Reading a nanobody interface on a Raf kinase inhibitor-like protein, one substitution at a time

The target is a YbhB/YbcL family Raf kinase inhibitor-like protein, possibly a single domain of it: MLPFVLTSPDVHPGAPVPRAFVWNADGCEGANRAPRLTWRNAPRTTEHLRLTVIDRDVPKAGGWVHWNVTNIPRGARGIGPLLPRGAVAGMNDFGTAGWGGPCPPPGELHHYTFRVEALDAAGRTVGDASFVAVYRR

The binder is a nanobody of 118 residues, and its starting sequence is: QVQLQESGGGLVQAGGSLRLSCAASGYISSILGMGWYRQAPGKEREFVAAIDIDGSTDYADSVKGRFTISRDNAKNTVYLQMNSLKPEDTAVYYCAALNIEDPFEHYWGQGTQVTVSS

Computed backbone of the complex, before any changes:
């Protein structure tokens, strides 16, 4: 059985998030473009998926939510600036819908966990895949 | 501006317990959440636990079931109860706070050393 894997042509595990995807206000000079993410080998019982990007280096329960996309259809193999039909872009902690890029306090290296969860028809997690990228301004 | 002061660190045998305190003073009405982070020598600072103004809590996987974060609003103090301590919990523990008005500036304490001997 092949592992459930999350990858990105835009954001590489252990590497800094490229400036194109960094927040575009509050002293951060990115373009705030949503990165492309792809996954493979979701469990066969998958009914839908959820994609999150979260920074737990912010002292807030649940961390700082940069992206929270729900109801991704089981046939989808990725997400990016355009969402699969039926997927719902939730509110991020900047107060906007969709992607909000990294903007940690100056001088702090933060860790951003990109995670995709596979959910069955009962809403239970049947698999997940993740990687961590970093950013310091 | 908020000032954070940690206390309660020290030397303890593996399997033992310690309780850390973080007292907040200054403009504390602006605090949205507080948390504990730790840094061992030669390692990056890592998340331990957080508690929000509404009482919601969050823990790193490595401490779930052993550590408990709590707060006493009357004293403006957050606690980290650390049970079943292991040598790998040895680190400087920092208290941090998230400002509701400027989430791009965090407040940090000076840190308190926790050493767990085998």
């Amino acid at each position: 059985m092949l592992p459930f894997v999350l990858t990105s042509p835009d954001v590489h595990p252990g590497a800094p998030v490229p400036r194109a995807f960094v927040w575009n206000a509050d002293g951060c000079e990115g373009a705030n473009r949503a990165p492309r993410l792809t996954w493979r080998n979701a469990p066969r019982t998958t009914e839908h998926l959820r994609l999150t990007v979260i920074d737990r280096d912010v002292p807030k329960a649940g961390g700082w939510v940069h992206w929270n996309v729900t109801n991704i259809p089981r046939g989808a193999r990725g997400i990016g600036p355009l969402l699969p039909r039926g997927a719902v872009a939730g509110m991020n902690d900047f107060g906007t819908a969709g992607w909000g890029g990294p903007c940690p306090p100056p001088g702090e290296l933060h860790h951003y966990t990109f995670r995709v969860e596979a959910l069955d028809a009962a809403g239970r997690t049947v698999g997940d895949a993740s990687f961590v990228a970093v950013y310091r301004r | 501006q908020v000032q954070l002061q940690e206390s309660g660190g020290g030397l303890v045998q593996a399997g033992g317990s310690l309780r850390l305190s973080c007292a907040a003073s200054g403009y504390i009405s602006s605090i949205l959440g507080m948390g504990w982070y730790r840094q061992a020598p030669g390692k990056e600072r890592e998340f331990v636990a957080a508690i929000d103004i509404d009482g919601s809590t969050d823990y790193a996987d490595s401490v779930k079931g052993r550590f408990t974060i709590s707060r006493d609003n009357a004293k403006n103090t957050v606690y980290l109860q650390m049970n079943s301590l292991k040598p790998e919990d040895t680190a400087v523990y920092y208290c941090a706070a998230l400002n509701i008005e400027d989430p791009f500036e965090h407040y940090w304490g000076q840190g308190t050393q926790v050493t767990v001997s085998s």

Residues are numbered sequentially along each chain as shown, not by an antibody numbering scheme. Every structure and every binding effect described here comes from computation, not from an experiment, so whether any of these designs really binds is unknown.

The site on the target centres on a loop running from R56 to G63. It mixes positive charge (R56, K60), small or greasy residues (V58, P59, A61) and exposed backbone. Around it lie W64, P105 and H110, with the acidic residues D26 and E108 further out. In the starting model, the binder reaches this loop from its framework and from two of its variable loops. Y37 hydrogen-bonds to the backbone of R56 and V58. In CDR2, D52 lies against K60 and A61 and hydrogen-bonds to the backbone of A61, while D58 forms a salt bridge with R56 and hydrogen-bonds to the backbone of G62. In CDR3, L98 and H106 both rest on V58 and P59, and F104 reaches D26, F94 and C103. Framework residues E44 and W108 hydrogen-bond to H111 and E108.

Each candidate below carries a substitution made on the best design so far, called the baseline, and is compared with it. A candidate that does better becomes the next baseline.

The first candidate carries D102R, in CDR3. It strongly outperforms the starting design in silico and becomes the baseline. Neither the old aspartate nor the new arginine holds a steady contact with the target, so the direct contacts do not explain the gain. Elsewhere in the model, the binder's R45 picks up a salt bridge with the target's E108, and the backbone of Y59 hydrogen-bonds to R56.

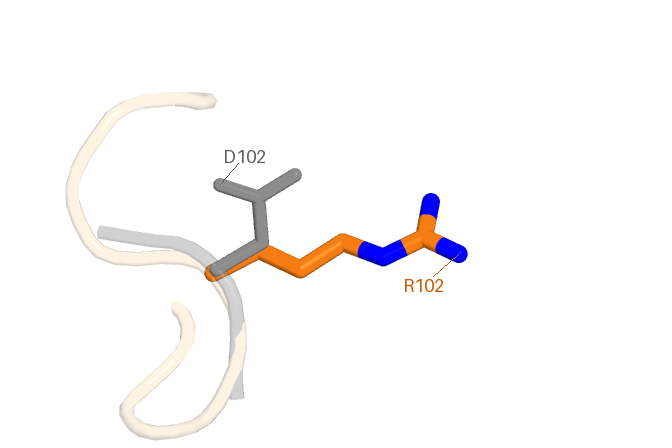
Close-up of D102R, with the old side chain in gray and the new one in orange; target residues are blue where drawn, but none is close enough to appear here. In every panel, a dashed line is a polar contact in that particular model; only those that persist from model to model count as bonds in the text.

The next candidate carries D58Y, in CDR2. Predicted affinity falls sharply, and the baseline stands. D58 pairs with the target's R56, touches A61 and hydrogen-bonds to the backbone of G62; with tyrosine, the model no longer settles on a dependable pose. A likely reason is that tyrosine has no negative charge to offer R56.

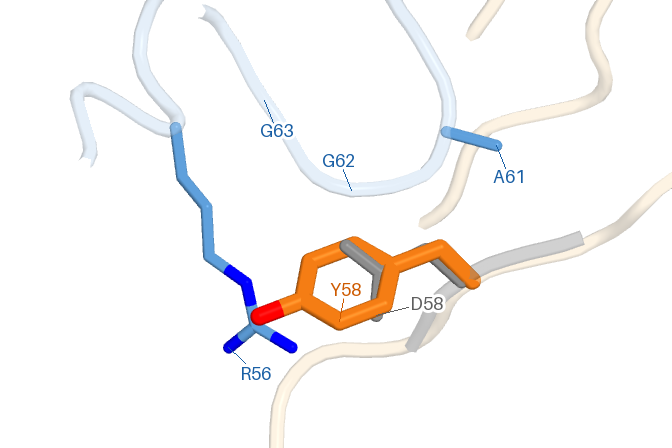
Close-up of D58Y, laid onto the earlier design's pose, with target residues R56, A61, G62 and G63.

D58G is tried at the same position. This candidate is predicted to impair binding, plainly but less severely than tyrosine did, and it is not carried forward. Glycine has no side chain to replace the salt bridge or the hydrogen bond, and it only grazes A61. The R45 salt bridge with E108 and the Y59 backbone hydrogen bond to R56 disappear too. Losing the acid probably accounts for part of the cost.

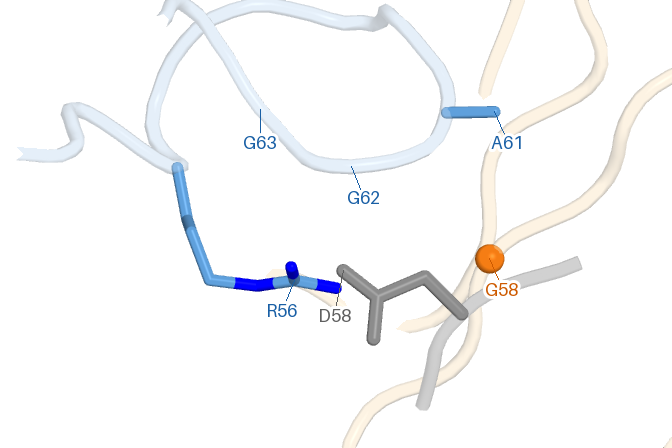
Close-up of D58G, with target residues R56, A61, G62 and G63.

The next candidate carries H106L, in CDR3. It is predicted to stabilize the complex, a plain gain, and becomes the baseline. Histidine rests on the target's V58, P59 and P105; leucine keeps the two prolines. Nearby, A50 now meets P59 and F104 meets V58, although the R45 salt bridge with E108 is lost. The inference is that a greasy side chain suits this largely nonpolar patch better than a polar ring.

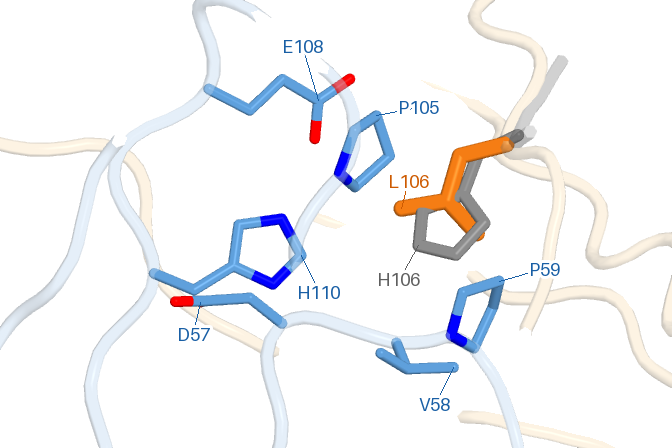
Close-up of H106L, with target residues D57, V58, P59, P105, E108 and H110.

D52R, in CDR2, comes next. The candidate underperforms the baseline in silico by a wide margin and is dropped. D52 sits against the target's K60 and A61 and hydrogen-bonds to the backbone of A61; the arginine version yields no trustworthy pose. Placing a positive charge beside K60, where a negative one had been, probably creates repulsion.

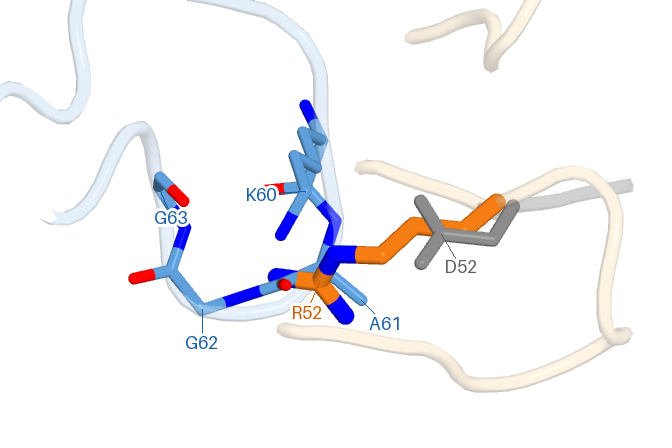
Close-up of D52R, laid onto the earlier design's pose, with target residues K60, A61, G62 and G63.

The following candidate carries G35D, in CDR1. It is predicted to destabilize the complex severely, so the baseline is unchanged. G35 makes only a light contact with the target's P59, and with aspartate the binding pose becomes unreliable. Aspartate is larger than glycine and charged, and this close to a proline it may be poorly accommodated.

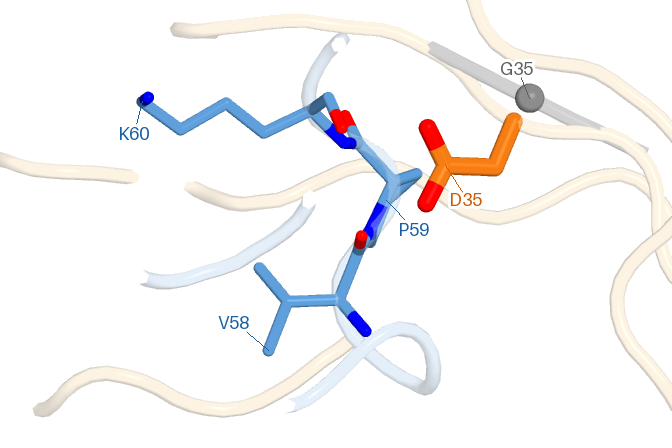
Close-up of G35D, laid onto the earlier design's pose, with target residues V58, P59 and K60.

E101R, in CDR3, is the next substitution. Predicted affinity is essentially unchanged, and the baseline is kept. Neither glutamate nor arginine holds a steady contact with the target in these models, which fits the flat result even though the charge is reversed.

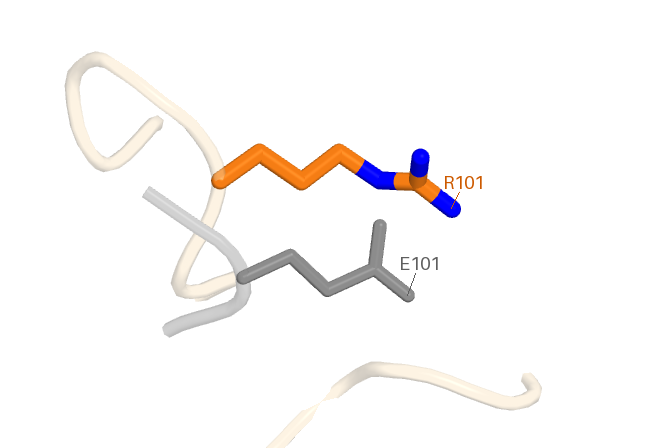
Close-up of E101R, with no target residue close enough to be drawn.

Three residues along, the next candidate carries F104V. It performs about as well as the baseline in silico, so it is not adopted. In the current baseline, F104 touches the target's V58, W64, P105 and H110, whereas valine keeps only W64. The shorter contact list does not by itself explain why so little changes; perhaps a smaller greasy side chain is simply tolerated here.

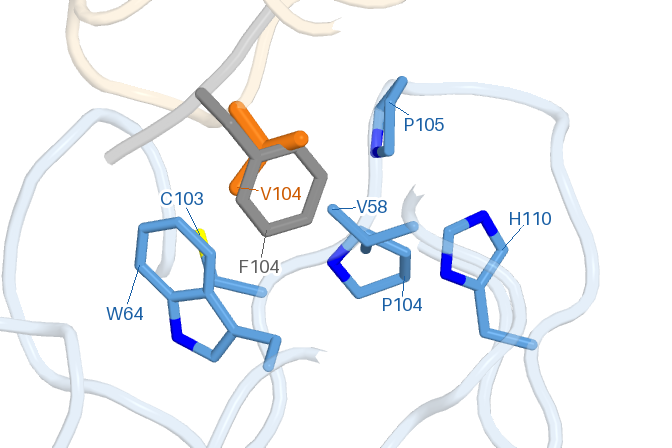
Close-up of F104V, with target residues V58, W64, C103, P104, P105 and H110.

F104I is tried at the same position. This candidate is predicted to improve binding, a plain gain, and becomes the baseline. Isoleucine keeps V58, W64 and P105 and gives up only H110. Around it, Y37 now touches R56, E101 touches W64, and R102 reaches D26. Isoleucine is larger than valine and still nonpolar, which may let it hold more of this greasy surface.

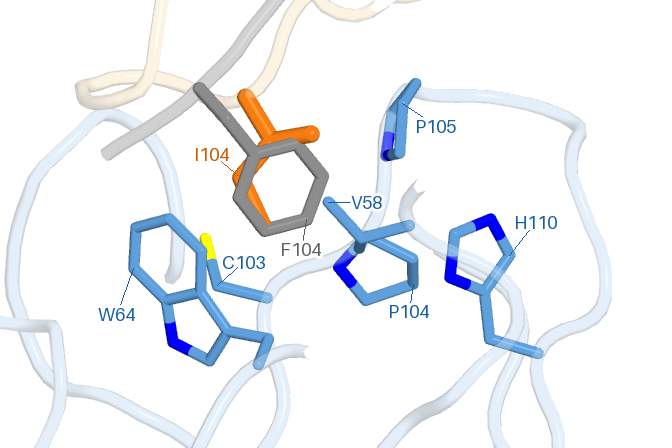
Close-up of F104I, with target residues V58, W64, C103, P104, P105 and H110.

Back in CDR2, the next candidate carries D52L. Predicted affinity drops steeply, and the baseline stays. The aspartate's contacts with K60 and A61, including its hydrogen bond to the backbone of A61, have no dependable replacement in the model. Leucine can neither balance the charge on K60 nor form that hydrogen bond, a plausible reason for the loss.

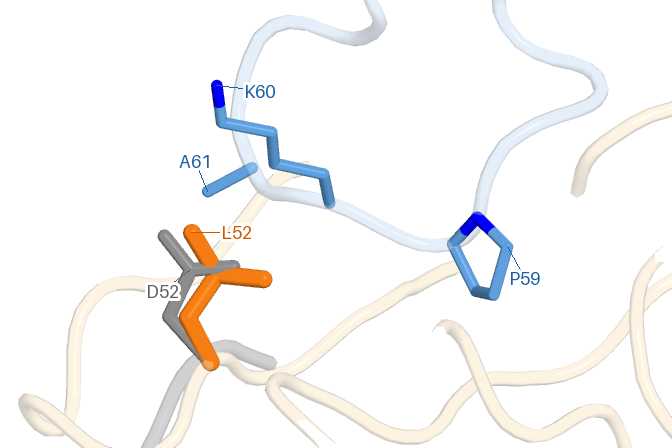
Close-up of D52L, laid onto the earlier design's pose, with target residues P59, K60 and A61.

The next candidate carries L106H, which restores the starting residue while leaving the other accepted substitutions in place. It falls far short of the baseline in silico and is rejected. Leucine touches V58, P59 and P105; histidine keeps V58 and P105 but loses P59. Contacts from Y37 to R56, A50 to P59 and E101 to W64 go as well, while L32 gains K60. This again suggests that the patch favors a nonpolar side chain.

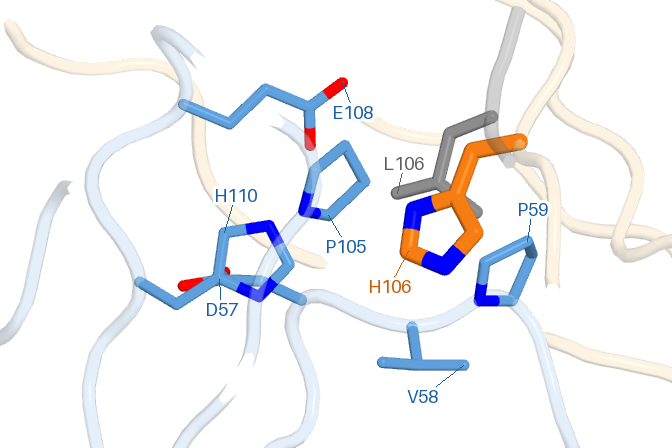
Close-up of L106H, with target residues D57, V58, P59, P105, E108 and H110.

L106D tests the same position with an acid. The candidate is predicted to impair binding badly, and the baseline remains. No reliable pose emerges to replace leucine's contacts with V58, P59 and P105. A charged side chain is probably costly to bury against valine and proline.

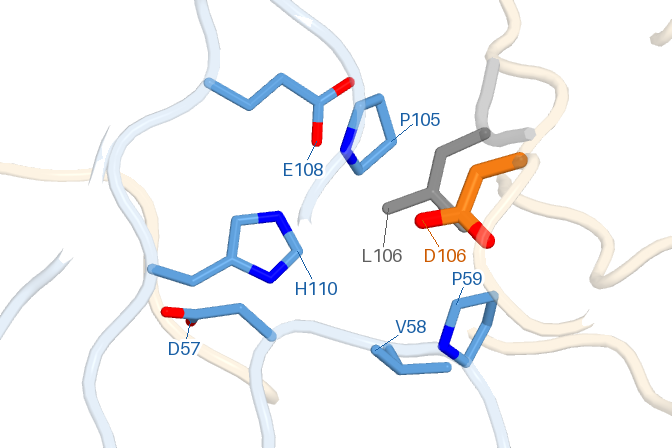
Close-up of L106D, with target residues D57, V58, P59, P105, E108 and H110.

The next candidate carries D52F. It is predicted to destabilize the complex strongly and is set aside. Phenylalanine, like leucine, carries no charge to match K60 and cannot make the side-chain hydrogen bond to the backbone of A61. The model finds no convincing pose, so the aromatic ring does not appear to compensate.

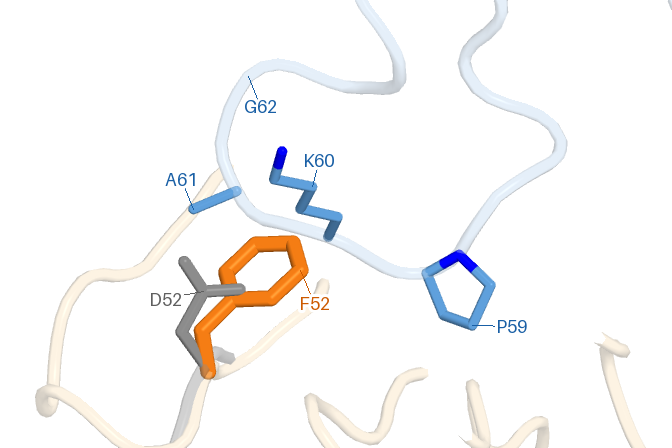
Close-up of D52F, laid onto the earlier design's pose, with target residues P59, K60, A61 and G62.

D58L is the next substitution in CDR2. Predicted affinity again falls heavily, and the baseline holds. D58 still pairs with R56, lies against A61 and hydrogen-bonds to the backbone of G62. Leucine can supply neither the charge nor the hydrogen bond, which probably explains why the pose is no longer dependable.

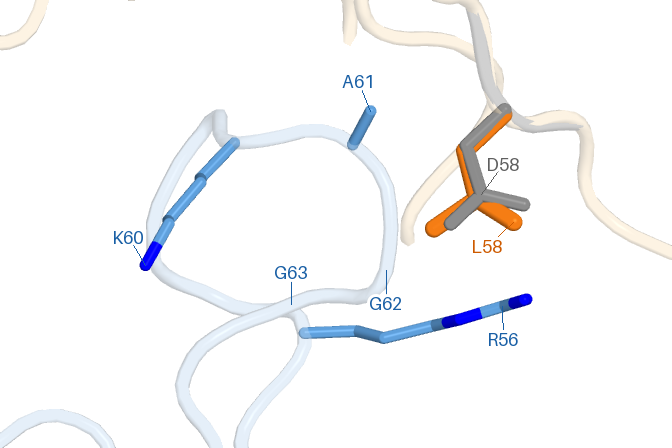
Close-up of D58L, laid onto the earlier design's pose, with target residues R56, K60, A61, G62 and G63.

The next candidate carries R102N, in CDR3. It underperforms the baseline in silico, a plain loss, and is not kept. In the current baseline, R102 does have direct partners: a salt bridge with the target's D26 and a hydrogen bond to the backbone of F94. Asparagine is polar but uncharged, and it makes only slight contact with D26. Losing the charge pairing is the likely cost.

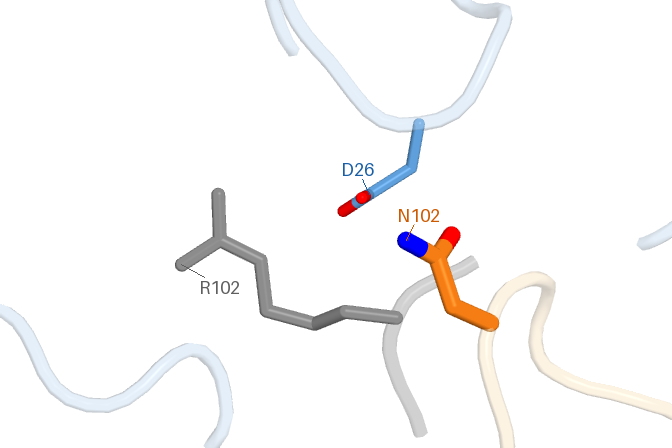
Close-up of R102N, with the old binder laid onto the new pose and target residue D26 drawn.

E101R now returns on the current baseline. Predicted affinity again stays about level, so the substitution is not adopted. This time E101 has contacts to lose: a salt bridge with K60 and a contact with W64. Arginine sits uncomfortably near the like-charged K60, but it keeps W64 and forms a salt bridge with D93. The exchange of one charge pair for another may roughly balance out.

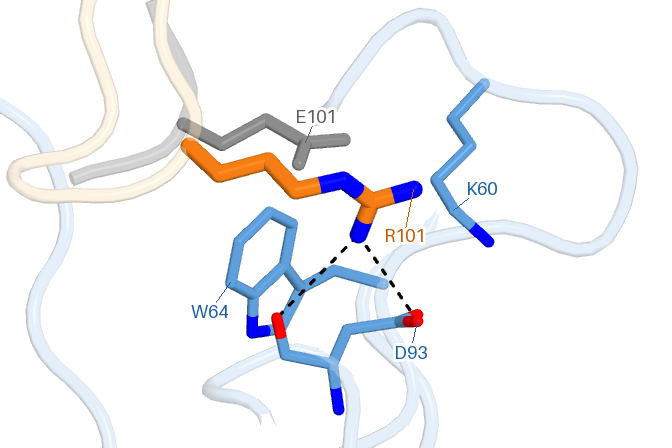
Close-up of E101R on the later baseline, with target residues K60, W64 and D93.

The next candidate carries Y59F, in CDR2. It is predicted to bind about as well as the baseline, which is retained. Both tyrosine and phenylalanine make only marginal contact with the target's R56, so removing the hydroxyl has little to disturb.

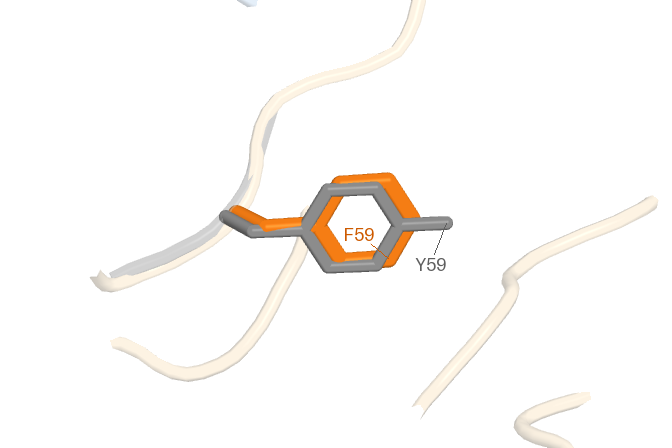
Close-up of Y59F, with no target residue close enough to be drawn.

R102D brings back the starting residue at position 102. This candidate is predicted to destabilize the complex greatly, and the baseline stands. Arginine's salt bridge with D26 and its hydrogen bond to the backbone of F94 are not replaced in any dependable pose. An aspartate facing D26 would set two negative charges against each other, a likely source of the loss.

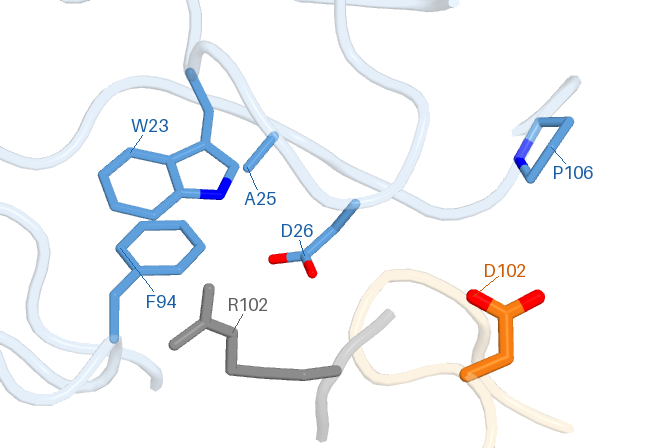
Close-up of R102D, laid onto the earlier design's pose, with target residues W23, A25, D26, F94 and P106.

That was the last trial. The best design overall carries D102R/H106L/F104I, and it strongly outperforms the starting design in silico: QVQLQESGGGLVQAGGSLRLSCAASGYISSILGMGWYRQAPGKEREFVAAIDIDGSTDYADSVKGRFTISRDNAKNTVYLQMNSLKPEDTAVYYCAALNIERPIELYWGQGTQVTVSS

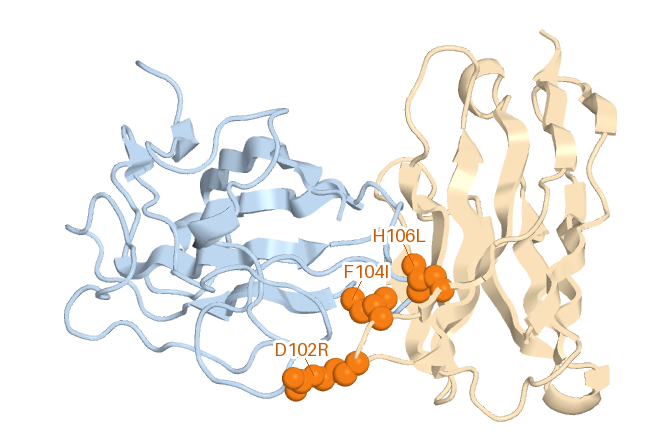
The whole final complex, with the target in pale blue, the binder in pale orange, and the side chains that differ from the start shown as orange spheres.

Taken together, the predictions favor a binder that matches this target's charges around a nonpolar centre. At positions 52 and 58, they favor keeping aspartate. D52 sits by K60 and D58 pairs with R56, and each also hydrogen-bonds to the loop's backbone. Every replacement tried there lost ground, whether positive, greasy, aromatic or, at 58, simply absent.

Position 102 favors a positive side chain, facing D26 in the final model. Neutral asparagine is predicted to be worse and aspartate much worse, although the first gain from arginine appeared before any direct contact was visible.

Between these charged points, the surface formed by V58, P59, W64 and P105 calls for nonpolar side chains. Leucine is favored over histidine and aspartate at 106. At 104, isoleucine is favored over phenylalanine, while valine merely matches phenylalanine; isoleucine and valine were never compared directly.

Positions 101 and 59 look more forgiving, at least for the single replacement tried at each. Position 35, beside P59, is best left as glycine rather than given an aspartate, the only alternative tested.

The things to avoid, then, are a positive charge at 52 next to K60, a negative one at 102 next to D26, and polar or charged groups at 106 against the valine and prolines. Y37, E44, L98 and W108 also contact the target in the final model, but they were never varied, so their individual importance remains open.